The target is a NUDIX family hydrolase from Bacillota. Its site centres on an exposed strand, with an aromatic and aliphatic patch beside it and acidic residues around the rim.

Target sequence: MEEMDSKNFEEKTMKRNELFHGNIIDFVVDDVSLPNGKMATRELVFHHGAVAIMAVDDQERMVFVWQFRKPLEKMTLEIPAGKIDPGEEQTPERTAKRELEEETDFQADHWEEVVGMYSTPGFSNEFLTIYWAEQLHKAKHPLAADDDEFLSVVALTLAEAKNEIAKGTICDAKTIYAVTYWELRMLKGR

Starting minibinder, 64 residues: SRRRVLLTGAESDEFFALLRRYVPPDEEKAAVFVRLVREAEERGFSGAELVASARRTLEERFGR

A model of the two together, with the target as the first chain:
């Protein structure tokens, strides 16, 4: 009788075929040995992680950004988010503060870590840390935006954000989570 | 210095409605979007000023 130890379910990498090494992701195909002794392949994407920010102003509006998402070939409305730079994996809150300011010109006086999640663990190790930020104010000397970032910043009420989900304009997991979390938080704070 | 433009929900709706109305359906819509937002950032526009500027520019370039 085998134990339920995770070691009994490991897929051992027999050969790693490195197909792409990029600025954002590494893409590999592993030949693996399954627990039953059979061979399989695994298509894997490695990522340094990311942060996202639920930033709420003093008028009960959350800050979103419009951006073009190349894999979707369309504009989406999303909470501010950014990739963790190599070497900053241990300080995700610092990244979150920088990304909020870079994308929106906002700083915040109160920060809470809400949740960490794997975005798509079936093929990627991307880990996303989501923050709540409040007591927003405009930075006096905003950080420069990256030259390849083209964003438009919008503040929405909860009702407006829920409508954008219904319309499919908000369509990514982290942003749908954020709006749902926000509604729950407002209900509990009543 | 350059500053992000903050839109309300209504201003965002109007801005995209202007793009749909005036800009031909193709990749030019994205280029027009970028140009309008970039100019507004450089000039320190409010959301209302962005919408007003977009309306004026789009009517002049694509209106009849």
């Amino acid at each position: 009788m085998e134990e339920m130890d995770s070691k009994n379910f490991e897929e051992k990498t027999m050969k790693r075929n490195e197909l792409f090494h990029g600025n954002i992701i590494d893409f590999v195909v592993d030949d693996v040995s399954l627990p039953n002794g059979k061979m399989a392949t695994r298509e894997l994407v490695f990522h340094h992680g990311a942060v996202a920010i639920m930033a709420v102003d003093d008028q009960e509006r959350m800050v979103f950004v419009w951006q073009f998402r190349k894999p979707l070939e369309k504009m989406t409305l999303e909470i501010p988010a950014g990739k963790i730079d190599p070497g900053e994996e241990q300080t995700p809150e610092r990244t979150a503060k920088r990304e909020l300011e870079e994308e929106t010109d906002f700083q915040a006086d109160h920060w809470e870590e809400v949740v960490g999640m794997y975005s798509t663990p079936g093929f990627s190790n991307e880990f996303l840390t989501i923050y709540w930020a409040e007591q927003l104010h405009k930075a006096k000397h905003p950080l420069a935006a990256d030259d390849d970032e083209f964003l438009s910043v919008v503040a929405l009420t909860l009702a407006e954000a829920k409508n954008e989900i219904a319309k499919g304009t908000i369509c990514d997991a982290k942003t749908i989570y954020a709006v749902t979390y926000w509604e729950l938080r407002m209900l509990k704070g009543r | 210095s350059r500053r992000r433009v903050l839109l309300t929900g209504a201003e965002s709706d109007e801005f995209f409605a202007l793009l749909r109305r005036y800009v031909p359906p193709d990749e030019e819509k994205a280029a027009v979007f970028v140009r309008l937002v970039r100019e507004a950032e450089e000039r320190g526009f409010s959301g209302a000023e962005l919408v007003a500027s977009a309306r004026r520019t789009l009517e002049e370039r694509f209106g009849r």

Every structure and binding outcome here comes from computational prediction, not measurement.

At the start, binder Leu7 pairs its backbone with target Val153 and Ala155, while binder Arg4 lies against target Glu103 to Asp105. The binder's first helix meets target Trp66, and its second covers target Met75 and Phe150. Each mutant is made from, and compared with, the best design so far, the incumbent.

With Arg4His/Gly9Ile, predicted binding worsens sharply. No reliable docking emerges. In the incumbent, loop residue Arg4 hydrogen-bonds to the backbone of target Glu102 and Glu103 and forms a salt bridge with Glu149, while Gly9, in the first helix, sits close to the target strand. Histidine may lack the reach or charge, or isoleucine may crowd the strand.

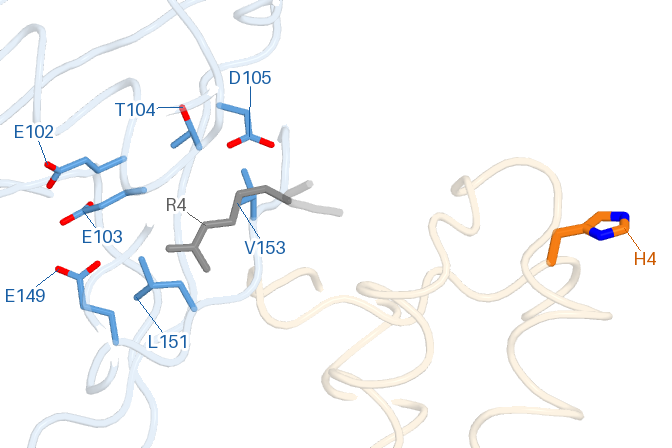
Arg4His laid onto the earlier pose, with the old side chain gray, the new one orange and target residues including Glu103, Asp105 and Glu149 blue. Throughout, dashed lines are the polar contacts of just the one model drawn; the text goes by what most predictions agree on, which may be fewer bonds.

The prediction places Val5Ile/Ser12Gly far below the incumbent. The mutant has no dependable pose. Beforehand, binder Val5 only grazes target Val153, and Ser12 hydrogen-bonds to target Trp66 and rests on Val154. Glycine removes that side chain and could loosen the first helix, though the bulkier strand residue may also contribute.

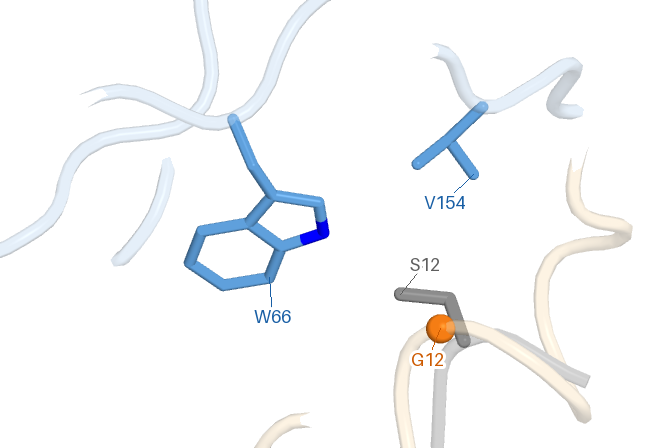
Ser12Gly with target Trp66 and Val154.

The change is Val5Asn/Gly9Lys, and the modelled hold on the target is much looser. The binder cannot be placed with confidence. Neither original residue makes much contact, so lost interactions explain little. Asparagine is a poorer strand former than valine, and lysine may not fit where glycine approaches target Ala155 and Leu156, despite the acidic Glu160 nearby.

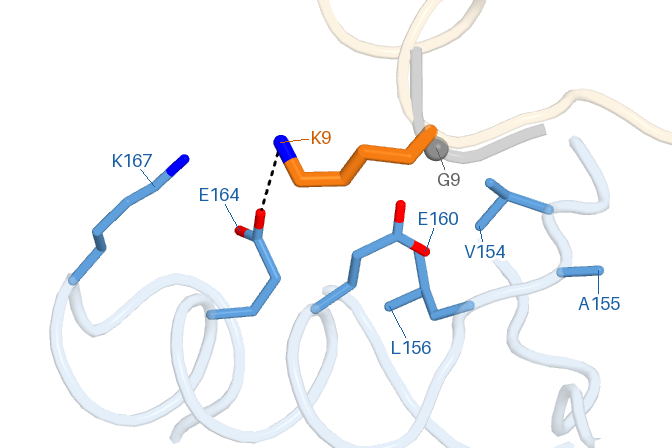
Gly9Lys with target residues including Ala155, Leu156 and Glu160.

In this model, Leu7Tyr/Arg38Leu appears to leave the binder worse at binding. Tyr7 keeps the strand pairing and adds contacts with target Trp66 and Ser152, while Leu38, in the second helix, lies on target Phe150 as arginine does. Binder Gly9 gains a backbone hydrogen bond, and Ser12 slips off target Val154. These contacts do not readily explain the decline.

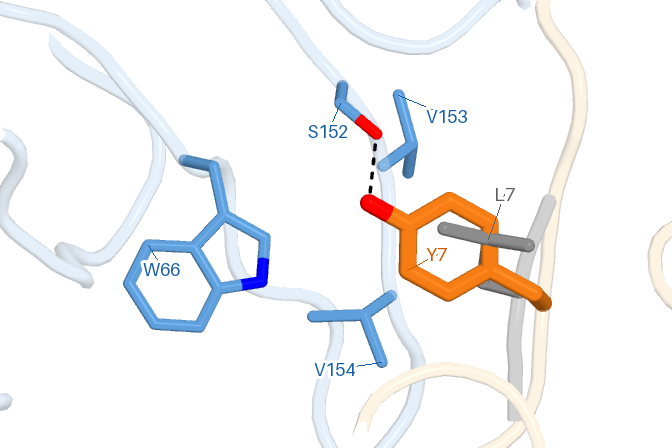
Leu7Tyr with target Trp66, Ser152, Val153 and Val154.

The Phe16Glu/Ala30His mutant is predicted to be a stronger binder, and becomes the incumbent. In the first helix, Glu16 leans on target Trp66, as phenylalanine does. In the second, where Ala30 has no steady contact, histidine reaches target Phe68 and Met75. Binder Phe33 also gains Trp66, and Gly9 bonds to the backbone of target Ala155. The extra packing is a plausible cause, but neither mutation is isolated.

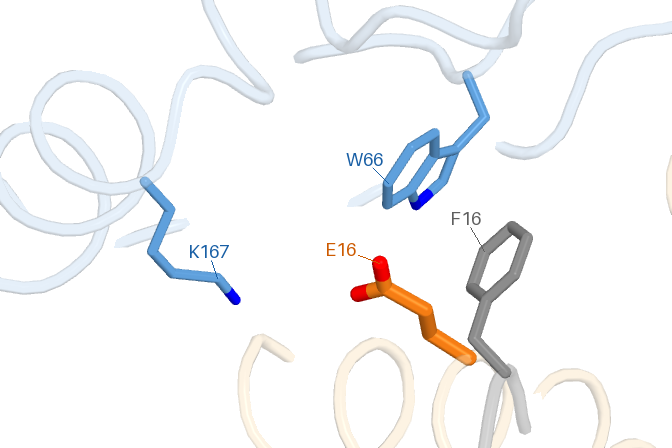
Phe16Glu with target Trp66 and Lys167.

For Thr8Ile, computed binding deteriorates severely. No convincing complex forms. Thr8, in the loop between the binder's strand and first helix, only brushes target Arg61, Val154 and Ala155, so its contacts offer little explanation. Its hydroxyl may help cap the helix, which isoleucine cannot do.

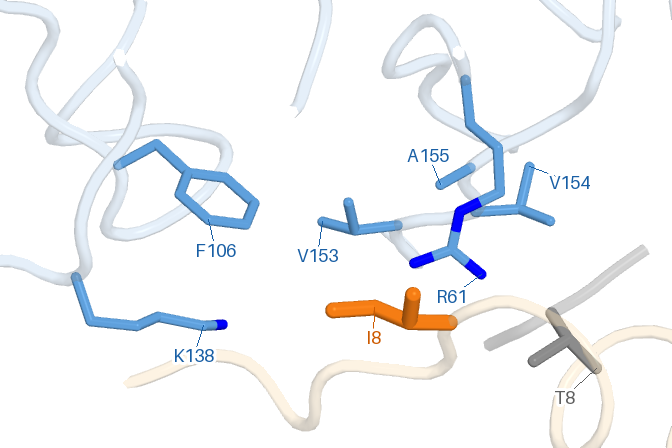
Thr8Ile with target residues including Arg61, Val154 and Ala155.

Arg4Lys/Leu7Ala falls far below the incumbent in predicted binding. Its placement is too uncertain to read contacts from. Lysine keeps the charge of binder Arg4 but lacks its branched, hydrogen-bonding guanidinium. Alanine could still pair with the target strand, yet would give up most of leucine's packing on target Val154. Either loss could matter.

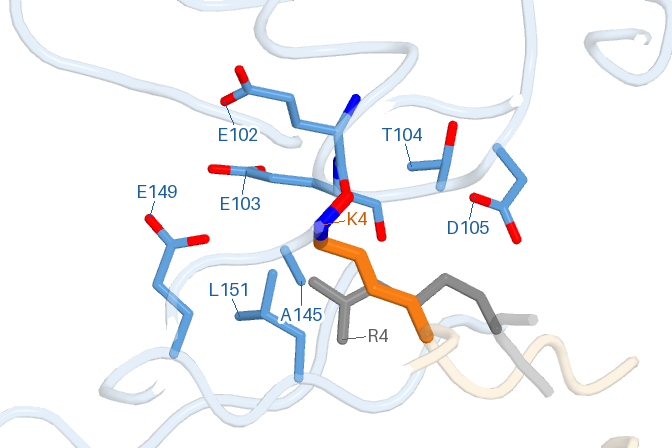
Arg4Lys with target residues including Glu102, Glu103, Asp105 and Glu149.

The mutation is Glu16Arg, and the expected hold is tighter, so it is carried forward. Arg16 still lies against target Trp66 and now forms a salt bridge with Glu164, which probably outweighs the nearby like charge of target Lys167. Binder Leu19 gains Trp66 and Phe33 gains target Leu151, while Ser12 loses its hydrogen bond to Trp66 and His30 leaves target Met75.

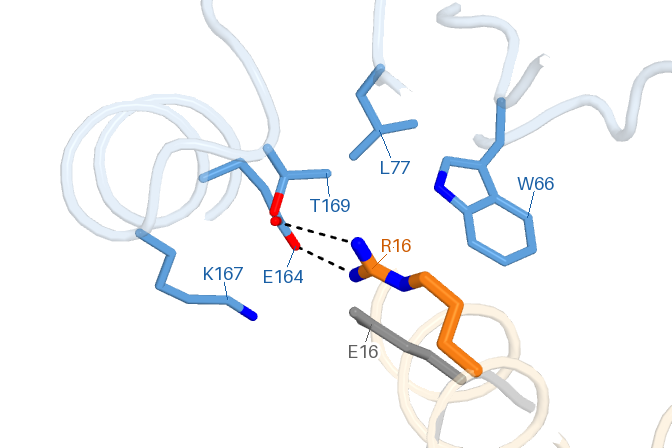
Glu16Arg with target residues including Trp66, Glu164 and Lys167.

As modelled, Thr8Val/Arg16Glu leaves the binder far worse at binding. It finds no trustworthy pose. Glutamate cannot keep the salt bridge to target Glu164, but the previous incumbent docks with Glu16, which casts suspicion on binder position 8. Valine has nearly threonine's shape without its hydroxyl, again suggesting a role for that group.

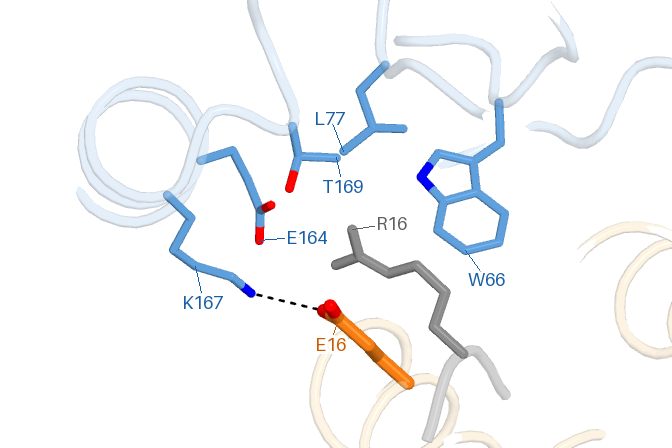
Arg16Glu with target residues including Trp66, Glu164 and Lys167.

The Glu41Arg mutant is a much weaker binder in the prediction. This second-helix residue merely trades a glancing contact with target Leu151 for one with Ala145. Elsewhere, binder Arg4, Leu6 and Leu19 lose their packing on target Leu151, Phe106 and Trp66, respectively, although Val5 gains a backbone bond and His30 regains target Met75. The damage looks indirect, perhaps from placing another positive charge near the binder's own arginines.

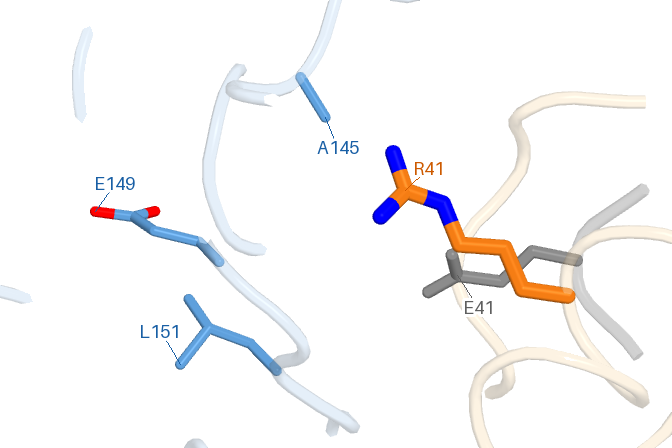
Glu41Arg with target Ala145, Glu149 and Leu151.

With Ser12Phe/Val34Ala, predicted binding improves, and both mutations are kept. Where binder Ser12 touches only target Val154, phenylalanine spans Trp66, Leu77 and Val154. Ala34, in the second helix, retains valine's contact with target Phe150. Binder Arg2 now engages target Ala145 and Asp147, and Val5 pairs with target Val153, though Leu6 loses Val154. Filling the hydrophobic patch seems the likeliest benefit, but the smaller residue at 34 may share the credit.

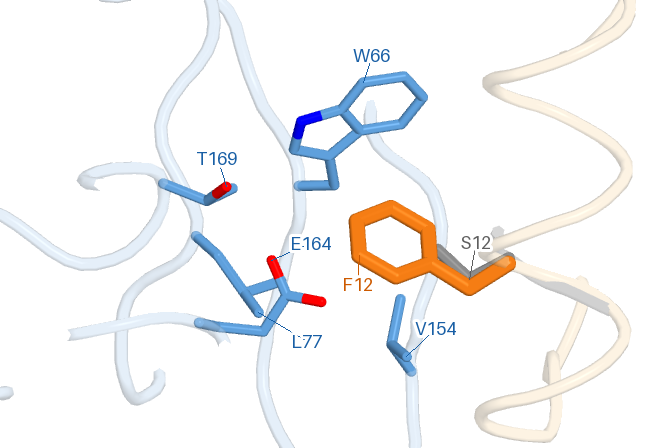
Ser12Phe with target residues including Trp66, Leu77 and Val154.

The calculation puts Val5Gln/Phe33Trp far below the incumbent. No clear binding mode remains. Binder Phe33 sits among target Trp66, Met75, Phe150, Leu151 and Ser152, where an indole may be too large. Glutamine might also weaken the strand that presents Val5's backbone to target Val153.

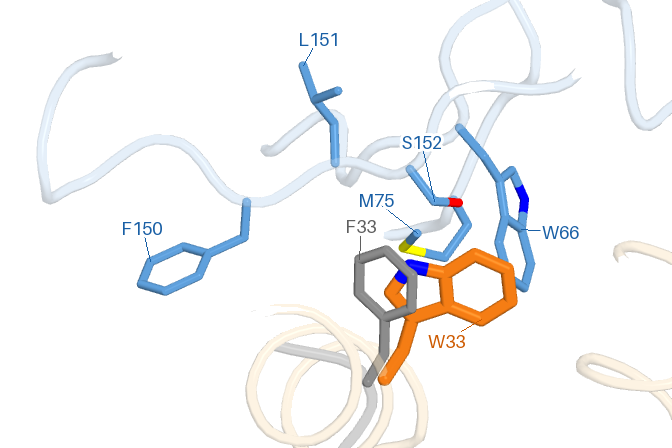
Phe33Trp laid onto the earlier pose, with target residues including Trp66, Met75 and Phe150.

The change is Arg4Lys/Phe33Met, and the predicted hold is about the same, so the incumbent stays. Lys4 remains against target Glu103 to Asp105 but loses the Glu149 salt bridge and the bonds to the Glu102 and Glu103 backbone. Met33 keeps only target Trp66 and Met75. A new backbone bond from Lys4 to target Lys138, with added packing by binder Leu6 and His30, may compensate. Tolerance of lysine here points toward Leu7Ala in the earlier pair, although the backgrounds differ.

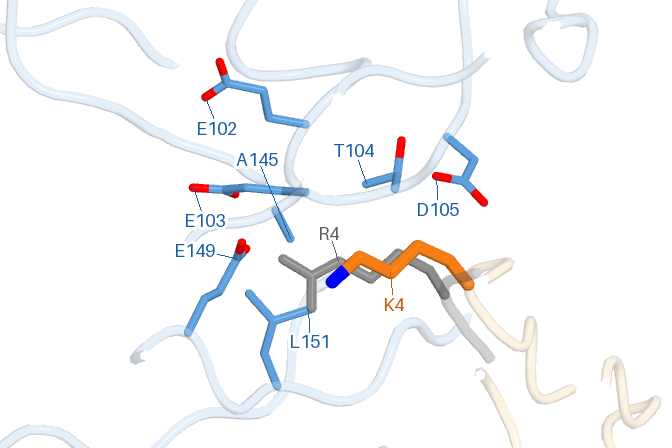
Arg4Lys with target residues including Glu103, Thr104, Asp105 and Glu149.

In this model, Arg3Trp/Thr8Ile appears to make binding worse. Loop residue Arg3 bonds to the backbone of target Lys140 and touches Pro142; tryptophan spreads over Asp105 and Lys138 to Pro142 but lacks that bond. Ile8 only skims target Ala155. Binder Leu6 and Leu7 lose their packing on target Phe106 and Val154, and Arg2 its bond to target Ala145. Replacing Thr8 may be unsettling the strand, so tryptophan's own effect is unclear.

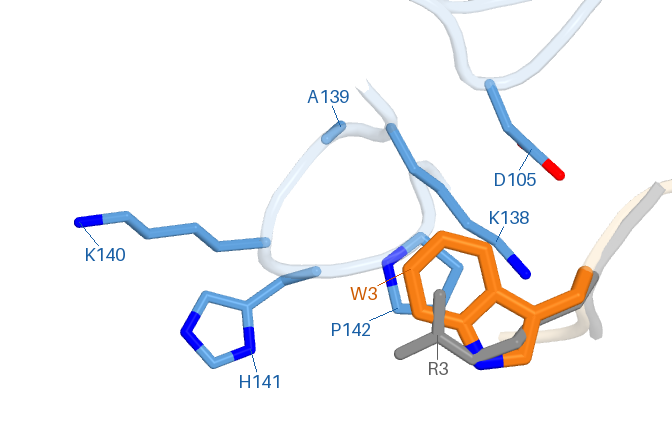
Arg3Trp with target Asp105 and Lys138 through Pro142.

The Arg2Tyr/Arg38Glu mutant is expected to be a weaker binder than the incumbent. Tyr2 gives up the salt bridge to target Asp147 and the bond to Ala145, making only faint contacts instead. Glu38 stays on target Phe150 but loses arginine's hydrogen bonds to the backbone of Asp147 and Glu149. This acidic target loop probably prefers positively charged donors.

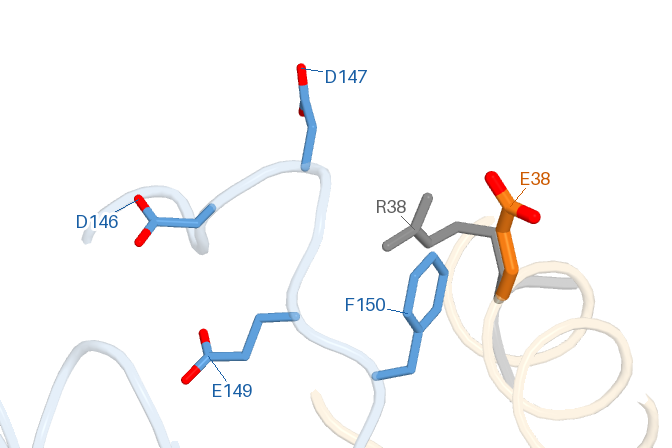
Arg38Glu with target Asp146, Asp147, Glu149 and Phe150.

For Val5Ile/Val37Phe, modelled binding worsens greatly. Ile5 loses the backbone bond to target Val153. In the second helix, Phe37 presses on target Ser152, which valine hardly reaches. Binder Leu6 gains packing, but Arg2 releases target Ala145 and Asp147, and Phe33 leaves target Phe150. Added bulk at either position may lever the binder away from that loop.

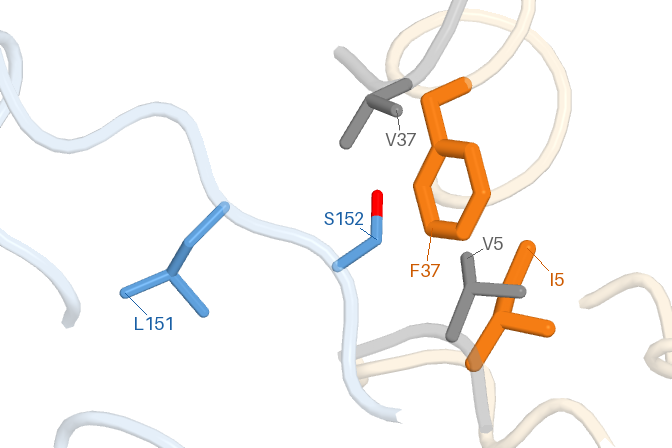
Val37Phe and Val5Ile with target Leu151 and Ser152.

The best design overall is the Ser12Phe/Val34Ala mutant, which differs from the start by Ser12Phe/Phe16Arg/Ala30His/Val34Ala. It is predicted to bind far better than the starting design, with a confidently modelled interface.

Final sequence: SRRRVLLTGAEFDEFRALLRRYVPPDEEKHAVFARLVREAEERGFSGAELVASARRTLEERFGR

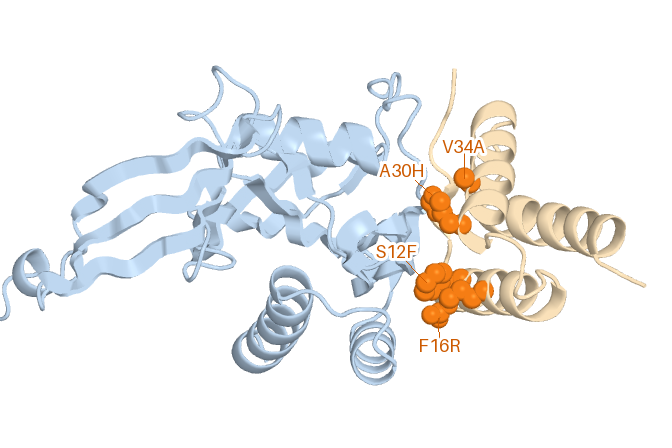
The whole final complex, with the target pale blue, the binder pale orange and side chains that differ from the start as orange spheres.

The predictions favor a binder that pairs a short strand, Val5 to Leu7, with target Val153 to Ala155 and surrounds target Trp66 with packing from Phe12, Phe15, Arg16, Leu19 and Phe33. Arginine over glutamate at binder position 16 is the only gain isolated by a single mutation, and it combines that packing with a salt bridge to target Glu164. An aromatic ring at 12 and a histidine at 30, reaching target Phe68, are favored as members of pairs. Toward the target's acidic loop, the models prefer positive donors at binder positions 2, 4 and 38, although lysine at 4 is tolerated together with methionine at 33.

The clearest things to avoid in the binder are a hydrophobic replacement for Thr8 and arginine in place of Glu41, even though neither original residue makes much contact. On the weaker evidence of paired mutations, the predictions also favor keeping Val5, Leu7 and Gly9, and avoiding extra bulk at positions 33 and 37.